# A minibinder against an aconitase B HEAT-like domain

A phenylalanine on a loop stands out in this otherwise helical, glutamate-rich site. The target is an aconitase B HEAT-like domain-containing protein from the Pseudomonas aeruginosa group.

Target sequence: MLTSYLTLMHAAEENGRPCPKLDVIQTQELIALLMNPPAFEEPALYELLRDRVESAPSEASQIKRSFLEAVVDEKIFCPLIGKDCASDLLAEMNK

Starting binder, 91 residues: SRVIEEFRRVLRRARRERGRDPSKLNRKSLLIVLVIEEEVGPLTPEEQRLREEGMKIVQDIVAKGRASDESWNRVLDLFERLLDAVERRAS

In silico complex, binder last:
């Protein structure tokens, strides 16, 4: 659950500890929200996708990559993340 | 409830913080609005209006990369009103 992730992130920040990364399920939920975002929450959702998904190699990173590739290839439409933005995010992941 | 009290603490701390970090506000705002709806169920029209008005200001602060005293306090006031409304009907 994305709310469970946000609760853990809050607790980690309050205690000065490293914040956990989004797992597979949480990444899928994040992508679903990005595809149909609640009003005005888009910048926070974008930051989570950019910064908080587990790094490669991981199943979560592969889900993020597959989503971004689908946007670049125009197989899906994402209101927040256009083709150019998705391409930039993929380039960041490949470093 | 414990959740509402924790979020009041978050808002009190944000009001006192030096630096007024837009990214931290963004994350805490998302935490509050999503978790409170999960905790108490669907928001009333008044609560939804408070949520949307608050998040609109957060979005503007993030886009500008800074917050005036007025904007910062306004969004915190809106979220406090949201918590008050939710607490009144959840008791």
């Amino acid at each position: 659950m994305l709310t469970s992730y946000l609760t853990l992130m809050h607790a980690a920040e309050e205690n000065g500890r490293p914040c956990p990364k989004l797992d597979v399920i949480q990444t899928q939920e994040l992508i679903a929200l990005l595809m149909n975002p609640p009003a005005f929450e888009e910048p926070a959702l974008y930051e989570l996708l950019r910064d908080r998904v587990e790094s490669a190699p991981s199943e979560a990173s592969q889900i993020k990559r597959s989503f971004l590739e689908a946007v670049v290839d125009e197989k899906i439409f994402c209101p927040l993340i256009g083709k150019d933005c998705a391409s930039d995010l993929l380039a960041e992941m490949n470093k | 409830s414990r959740v509402i009290e924790e979020f009041r603490r978050v808002l009190r701390r944000a009001r006192r913080e030096r630096g007024r970090d837009p990214s931290k506000l963004n994350r805490k705002s998302l935490l509050i609005v999503l978790v409170i709806e999960e905790e108490v169920g669907p928001l009333t029209p008044e609560e939804q209006r408070l949520r949307e008005e608050g998040m609109k200001i957060v979005q503007d602060i993030v886009a500008k990369g800074r917050a005036s005293d007025e904007s910062w306090n306004r969004v915190l006031d809106l979220f406090e009103r949201l918590l008050d409304a939710v607490e009144r009907r959840a008791s």

All structures and binding changes here are computed predictions, not measurements. Each variant mutates the running best binder and is compared with it; mutations carry forward only where stated.

## Helix 2 and its flanks

The first variant has L to I at position 30, where the helix 2 leucine nestles among target L6, E41, A44 and L45. With isoleucine in place, predicted binding falls. No reliable pose emerges; branching near the backbone may fit this hollow poorly.

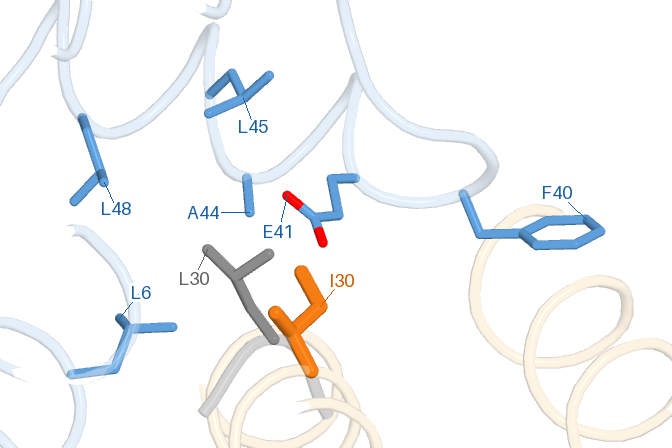
L to I at position 30 (old side chain gray, new orange), with target L6, E41, A44 and L45 in blue. Here and below, any dashes link polar atoms that lie close in one sampled model; the text follows the consensus of the predictions, so the two can differ.

Next, E to A at position 6 removes helix 1's hydrogen bond to target H10, while N to R at position 26 changes a helix 2 contact with target A44. The pair is predicted to bind less tightly. R26 reaches target P43 and pairs with E47, perhaps too little compensation for A6 losing contact.

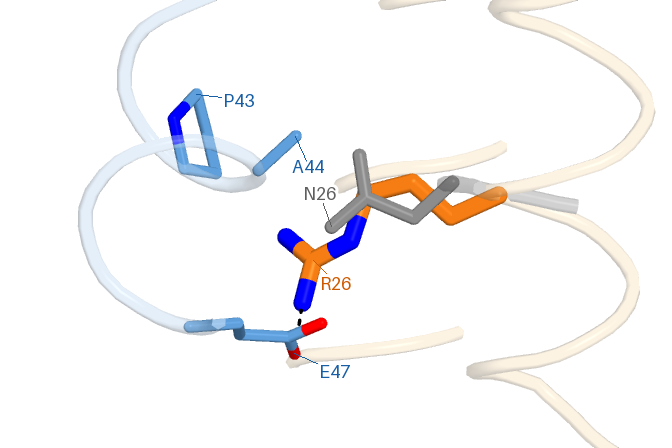
N to R at position 26, with target P43, A44 and E47.

E to Q at position 6 and L to Y at position 31 alter two partners of target H10, the leucine also touching target L6. They accompany Q to W at position 59, on helix 3 against target F40 and P43. Following these mutations, the modelled complex is far less stable. Its arrangement is uncertain; the added rings may crowd the interface.

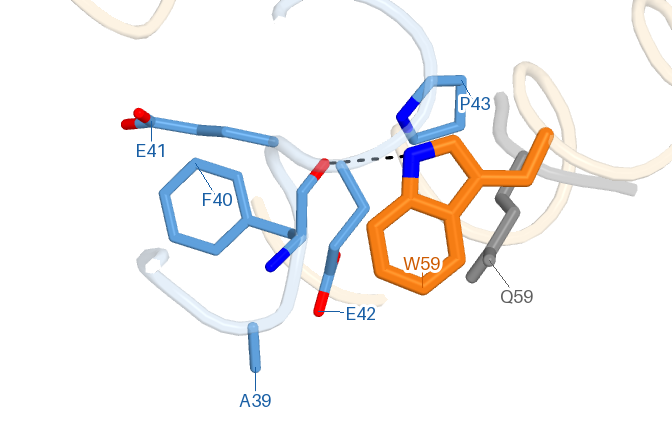
Q to W at position 59, with target F40, E42 and P43.

K to L at position 28 replaces a helix 2 lysine that hydrogen-bonds to target H10 and salt-bridges to target E13. With leucine in place, predicted binding falls sharply. The binder finds no dependable placement, plausibly because leucine can make neither polar interaction.

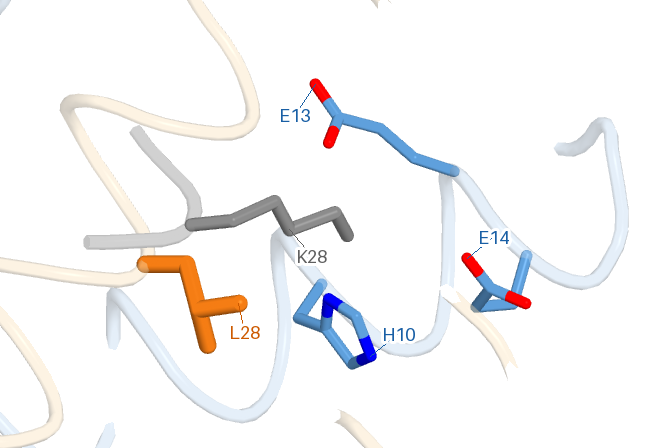
K to L at position 28, with target H10, E13 and E14.

K to Y at position 28 replaces the same lysine, while E to A at position 38 removes helix 2's hydrogen bond to target T3. This variant is expected to bind far less tightly. Its contacts are unresolved, though losing the charge facing target E13 may again contribute.

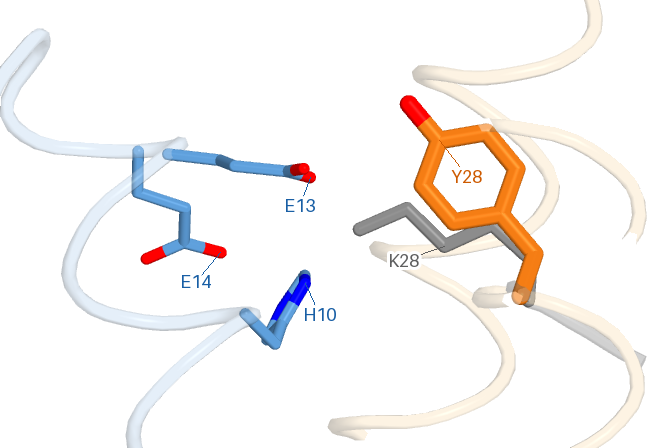
K to Y at position 28, with target H10, E13 and E14.

## Around target P43 and along helix 2

V to T at position 62 changes a helix 3 residue that only grazes target P43. Following this mutation, the modelled complex is far more stable, and T62 enters the running best. Threonine skims target P43 and E47, and binder L30 gains target L48. A hydroxyl may suit this polar edge, but such light contacts hardly explain so large a gain.

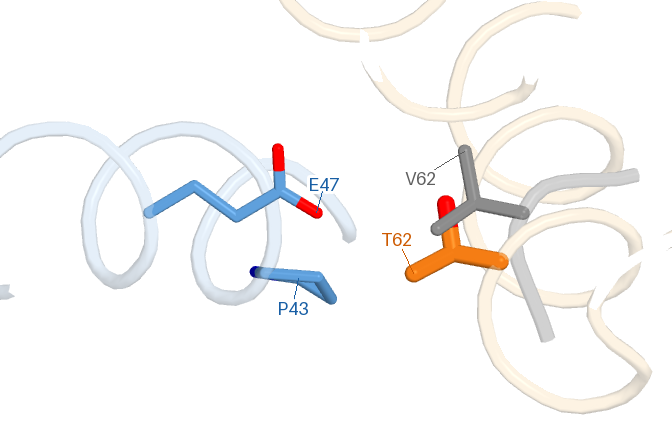
V to T at position 62, with target P43 and E47.

V to S at position 35 and E to S at position 38 shorten helix 2's partners of target T3, alongside T to E at position 62, near target P43 and E47. With all three in place, predicted binding falls steeply. No clear pose results; lost packing or repulsion from target E47 could be responsible.

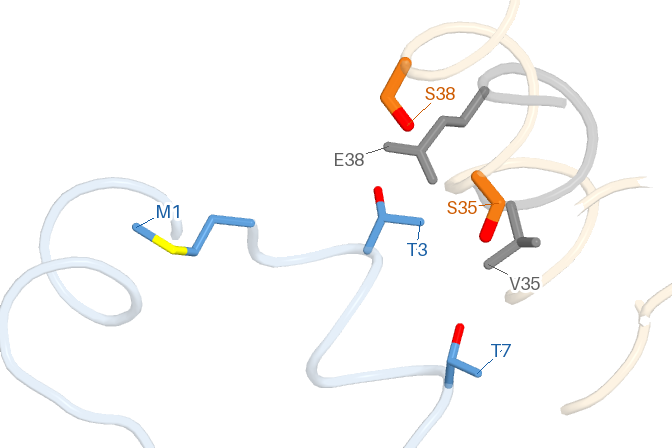
V to S at position 35 and E to S at position 38, with target M1, T3 and T7.

L to I at position 30 returns, the leucine now touching target L48 as well as its earlier partners. Taken alone, it is predicted to bind far less tightly than the running best. The pose is again uncertain, suggesting that shape matters here beyond hydrophobicity.

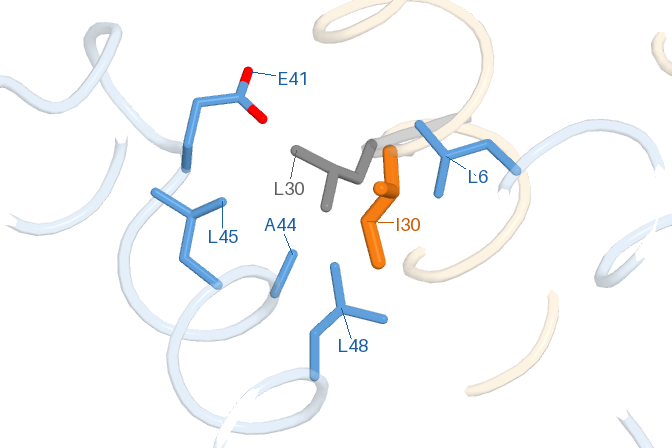
L to I at position 30, with target L6, A44, L45 and L48.

Q to K at position 59 puts a charge where glutamine rests against target F40 and P43. Following this mutation, the computed complex is much less stable. There are no trustworthy contacts to explain why.

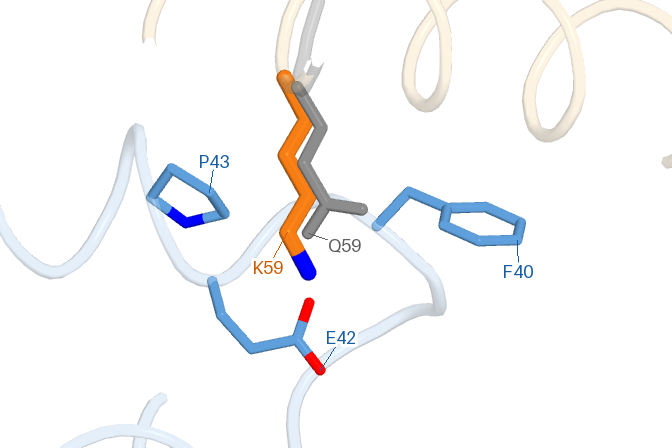
Q to K at position 59, overlaid on the earlier design's pose, with target F40, E42 and P43.

Q to K at position 59 now joins two helix 2 mutations: S to Y at position 23, where serine hydrogen-bonds to target E47, and L to K at position 34, where leucine touches target L6. With these in place, predicted binding rises, and all three carry forward. The binder shifts: Y23 lies against target P43, Y46 and E47, K34 meets target T3, and K59 salt-bridges to target E42. The new seating may let a lysine that is costly alone find an acidic partner.

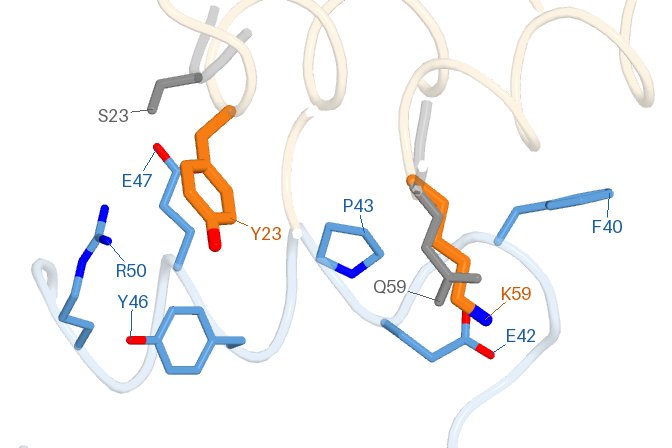
S to Y at position 23 and Q to K at position 59, with target E42, P43, Y46 and E47.

## The rims at target H10 and E42 to E47

Y to M at position 23 replaces the ring on target P43, Y46 and E47, and K to I at position 28 replaces the partner of target H10 and E13. The pair is predicted to bind far less tightly. M23 misses target Y46, I28 makes no lasting contact, and binder R27 and K59 lose salt bridges. Either mutation could be loosening the fit.

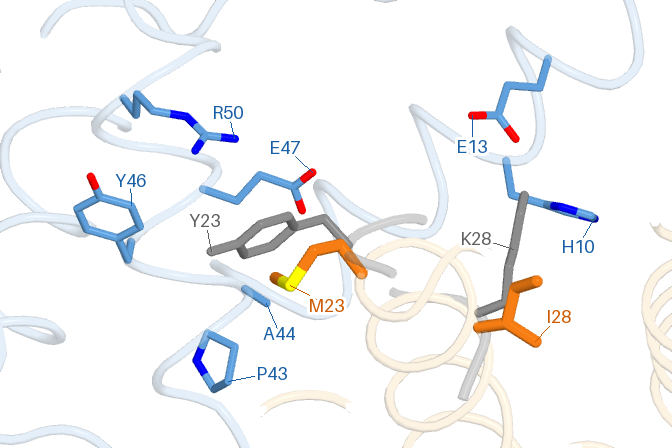
Y to M at position 23 and K to I at position 28, with target H10, E13, Y46 and E47.

V to Q at position 10, on helix 1 just brushing target H10, accompanies K to F at position 59, the partner of target E42 and P43. Following both, the modelled complex is far less stable. Q10 leans on target H10 and F59 on target F40, E42 and P43, but this packing may not repay the lost salt bridge.

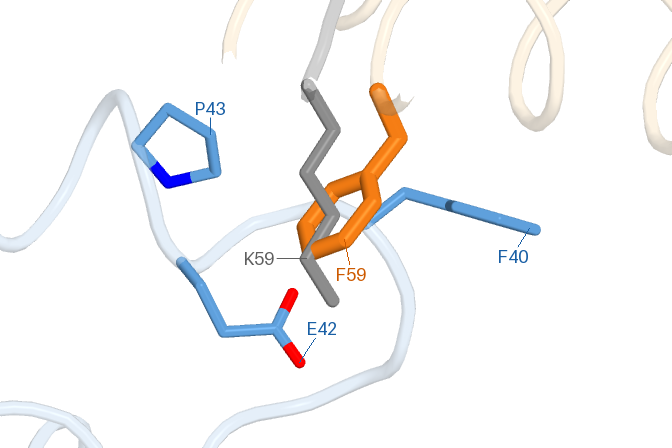
K to F at position 59, with target F40, E42 and P43.

R to K at position 13 alters helix 1's salt bridge to target E14. With it come Y to I at position 23, on the target Y46 patch, and R to A at position 51, on helix 3 grazing target F40. With these in place, predicted binding drops sharply. K13 and A51 lack steady contacts and I23 keeps only target E47, so both rims probably suffer.

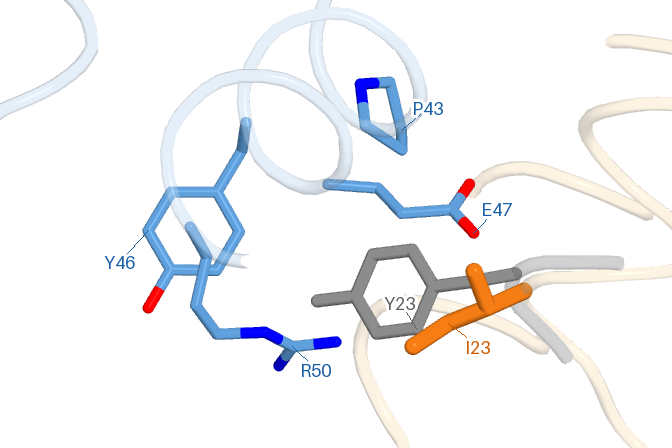
Y to I at position 23, with target P43, Y46 and E47.

N to Q at position 26 and T to V at position 62 change two residues now resting on target P43. This variant is expected to bind less tightly. Both keep that contact, and Q26 adds target A44 and a hydrogen bond to the F40 backbone. Binder K59 loses its bridge to target E42, which may outweigh these additions.

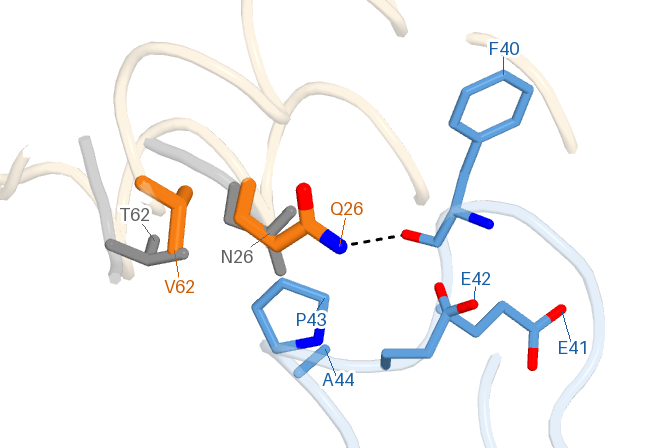
N to Q at position 26 and T to V at position 62, with target F40, P43 and A44.

E to P at position 6, K to Y at position 34 and T to V at position 62 change partners of target H10, T3 and P43, respectively. Following these, the computed complex is less stable. P6 disengages, Y34 only skims target T3 and F40, and V62 keeps its contact. Proline may strain helix 1, and salt bridges lost by binder R27 and K59 could add to the cost.

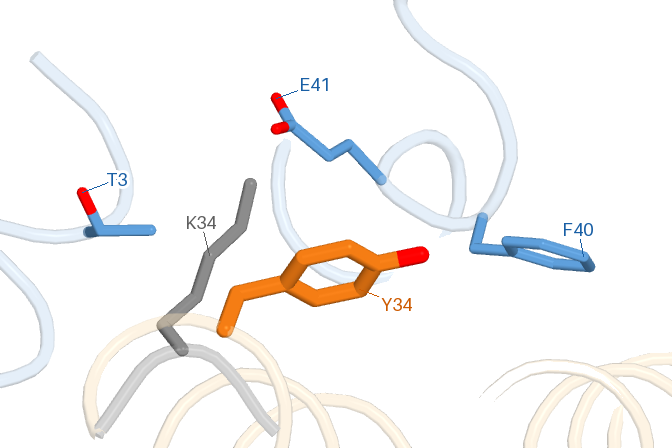
K to Y at position 34, with target T3, F40 and E41.

V to S at position 10, at the fringe of target H10, joins K to Y at position 59, which replaces the partner of target E42. With both in place, predicted binding falls steeply. S10 stays marginal, while Y59 covers target F40, E42 and P43. As with phenylalanine, a ring seems a poor substitute for charge, though binder R27 and K28 also lose polar contacts.

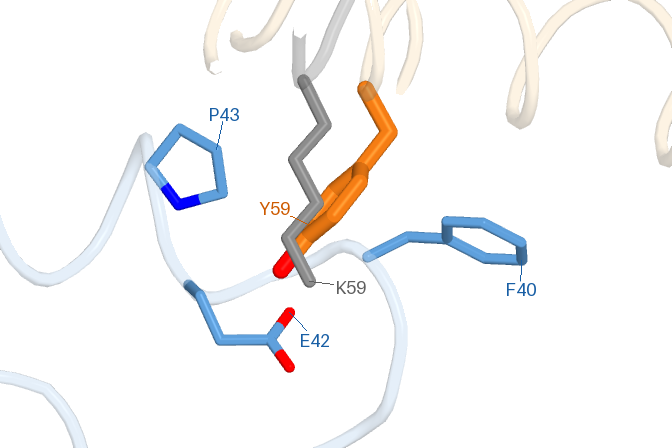
K to Y at position 59, with target F40, E42 and P43.

F to M at position 7 changes a helix 1 residue with no persistent target contact. Taken alone, it is predicted to bind less tightly than the running best. M7 brushes target H10, while binder K28 loses its hydrogen bond there and binder L30 and L31 lose target L6 and T7, respectively. The phenylalanine may help position helix 2.

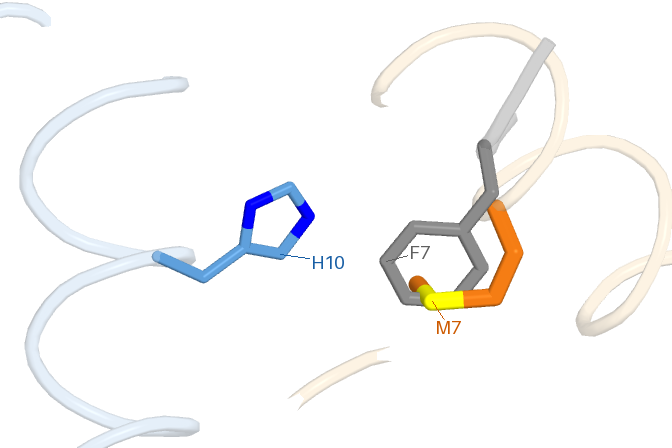
F to M at position 7, with target H10.

## Helix 3 and the target F40 loop

R to K at position 51 and E to V at position 52 change helix 3 neighbours, the first grazing target F40 and the second lying against it. Following both, the modelled complex is more stable and becomes the running best. K51 has no steady contact, V52 stays on the ring, and binder K34 gains a salt bridge to target E41. Valine plausibly suits an aromatic ring amid acids better than glutamate does, but neither mutation is tested alone.

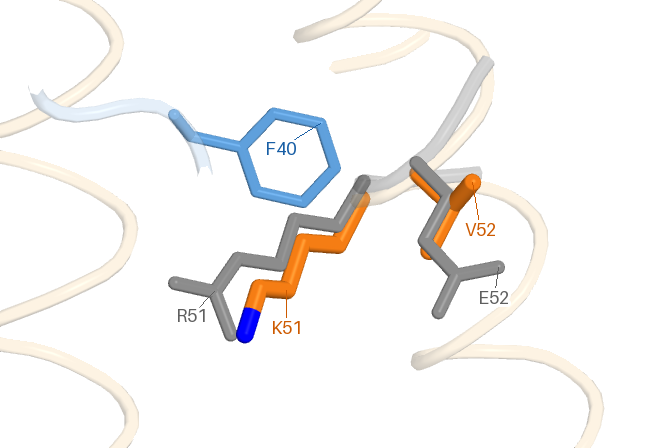
E to V at position 52 and R to K at position 51, with target F40.

R to K at position 13, the partner of target E14, comes with V to I at position 52, against target F40. With these in place, predicted binding stays about level, and the running best stands. K13 loses the salt bridge and I52 only brushes the ring, so the contacts do not explain the tie.

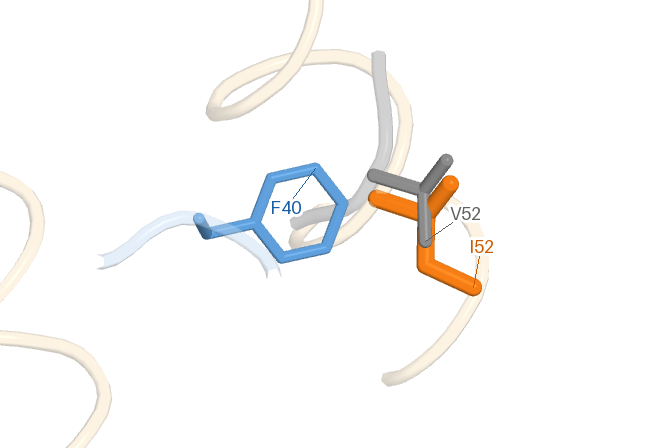
V to I at position 52, with target F40.

## The whole interface

The overall best carries Y23, K34, K51, V52, K59 and T62, and is predicted to bind far more tightly than the start, with a confidently modelled interface.

Final sequence: SRVIEEFRRVLRRARRERGRDPYKLNRKSLLIVKVIEEEVGPLTPEEQRLKVEGMKIVKDITAKGRASDESWNRVLDLFERLLDAVERRAS

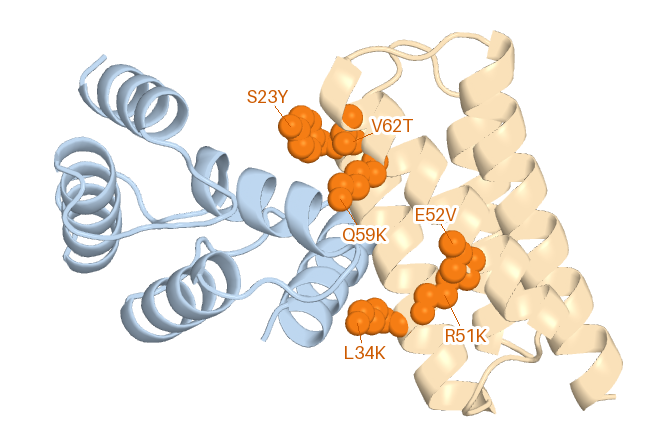
The final complex, target pale blue and binder pale orange, with side chains that differ from the start as orange spheres.

The predictions favor a hydrophobic centre, binder L30 and L31 on target L6, surrounded by positive charges: R27 facing target E13 and E47, K28 facing target E13 and H10, K34 facing target E41, and K59 facing target E42. That last lysine is favored only in company with Y23 and K34. At the edges, they favor tyrosine at 23 against target P43 and Y46, threonine at 62, and nonpolar V52 and M55 on target F40. On helix 1, they favor keeping F7 and perhaps E6, while the R13 bridge to target E14 appears less essential.

They disfavor isoleucine at 30 and an uncharged residue at 28. Aromatic rings at 59 and aliphatic replacements at 23 also look best avoided, although those appear only alongside other mutations.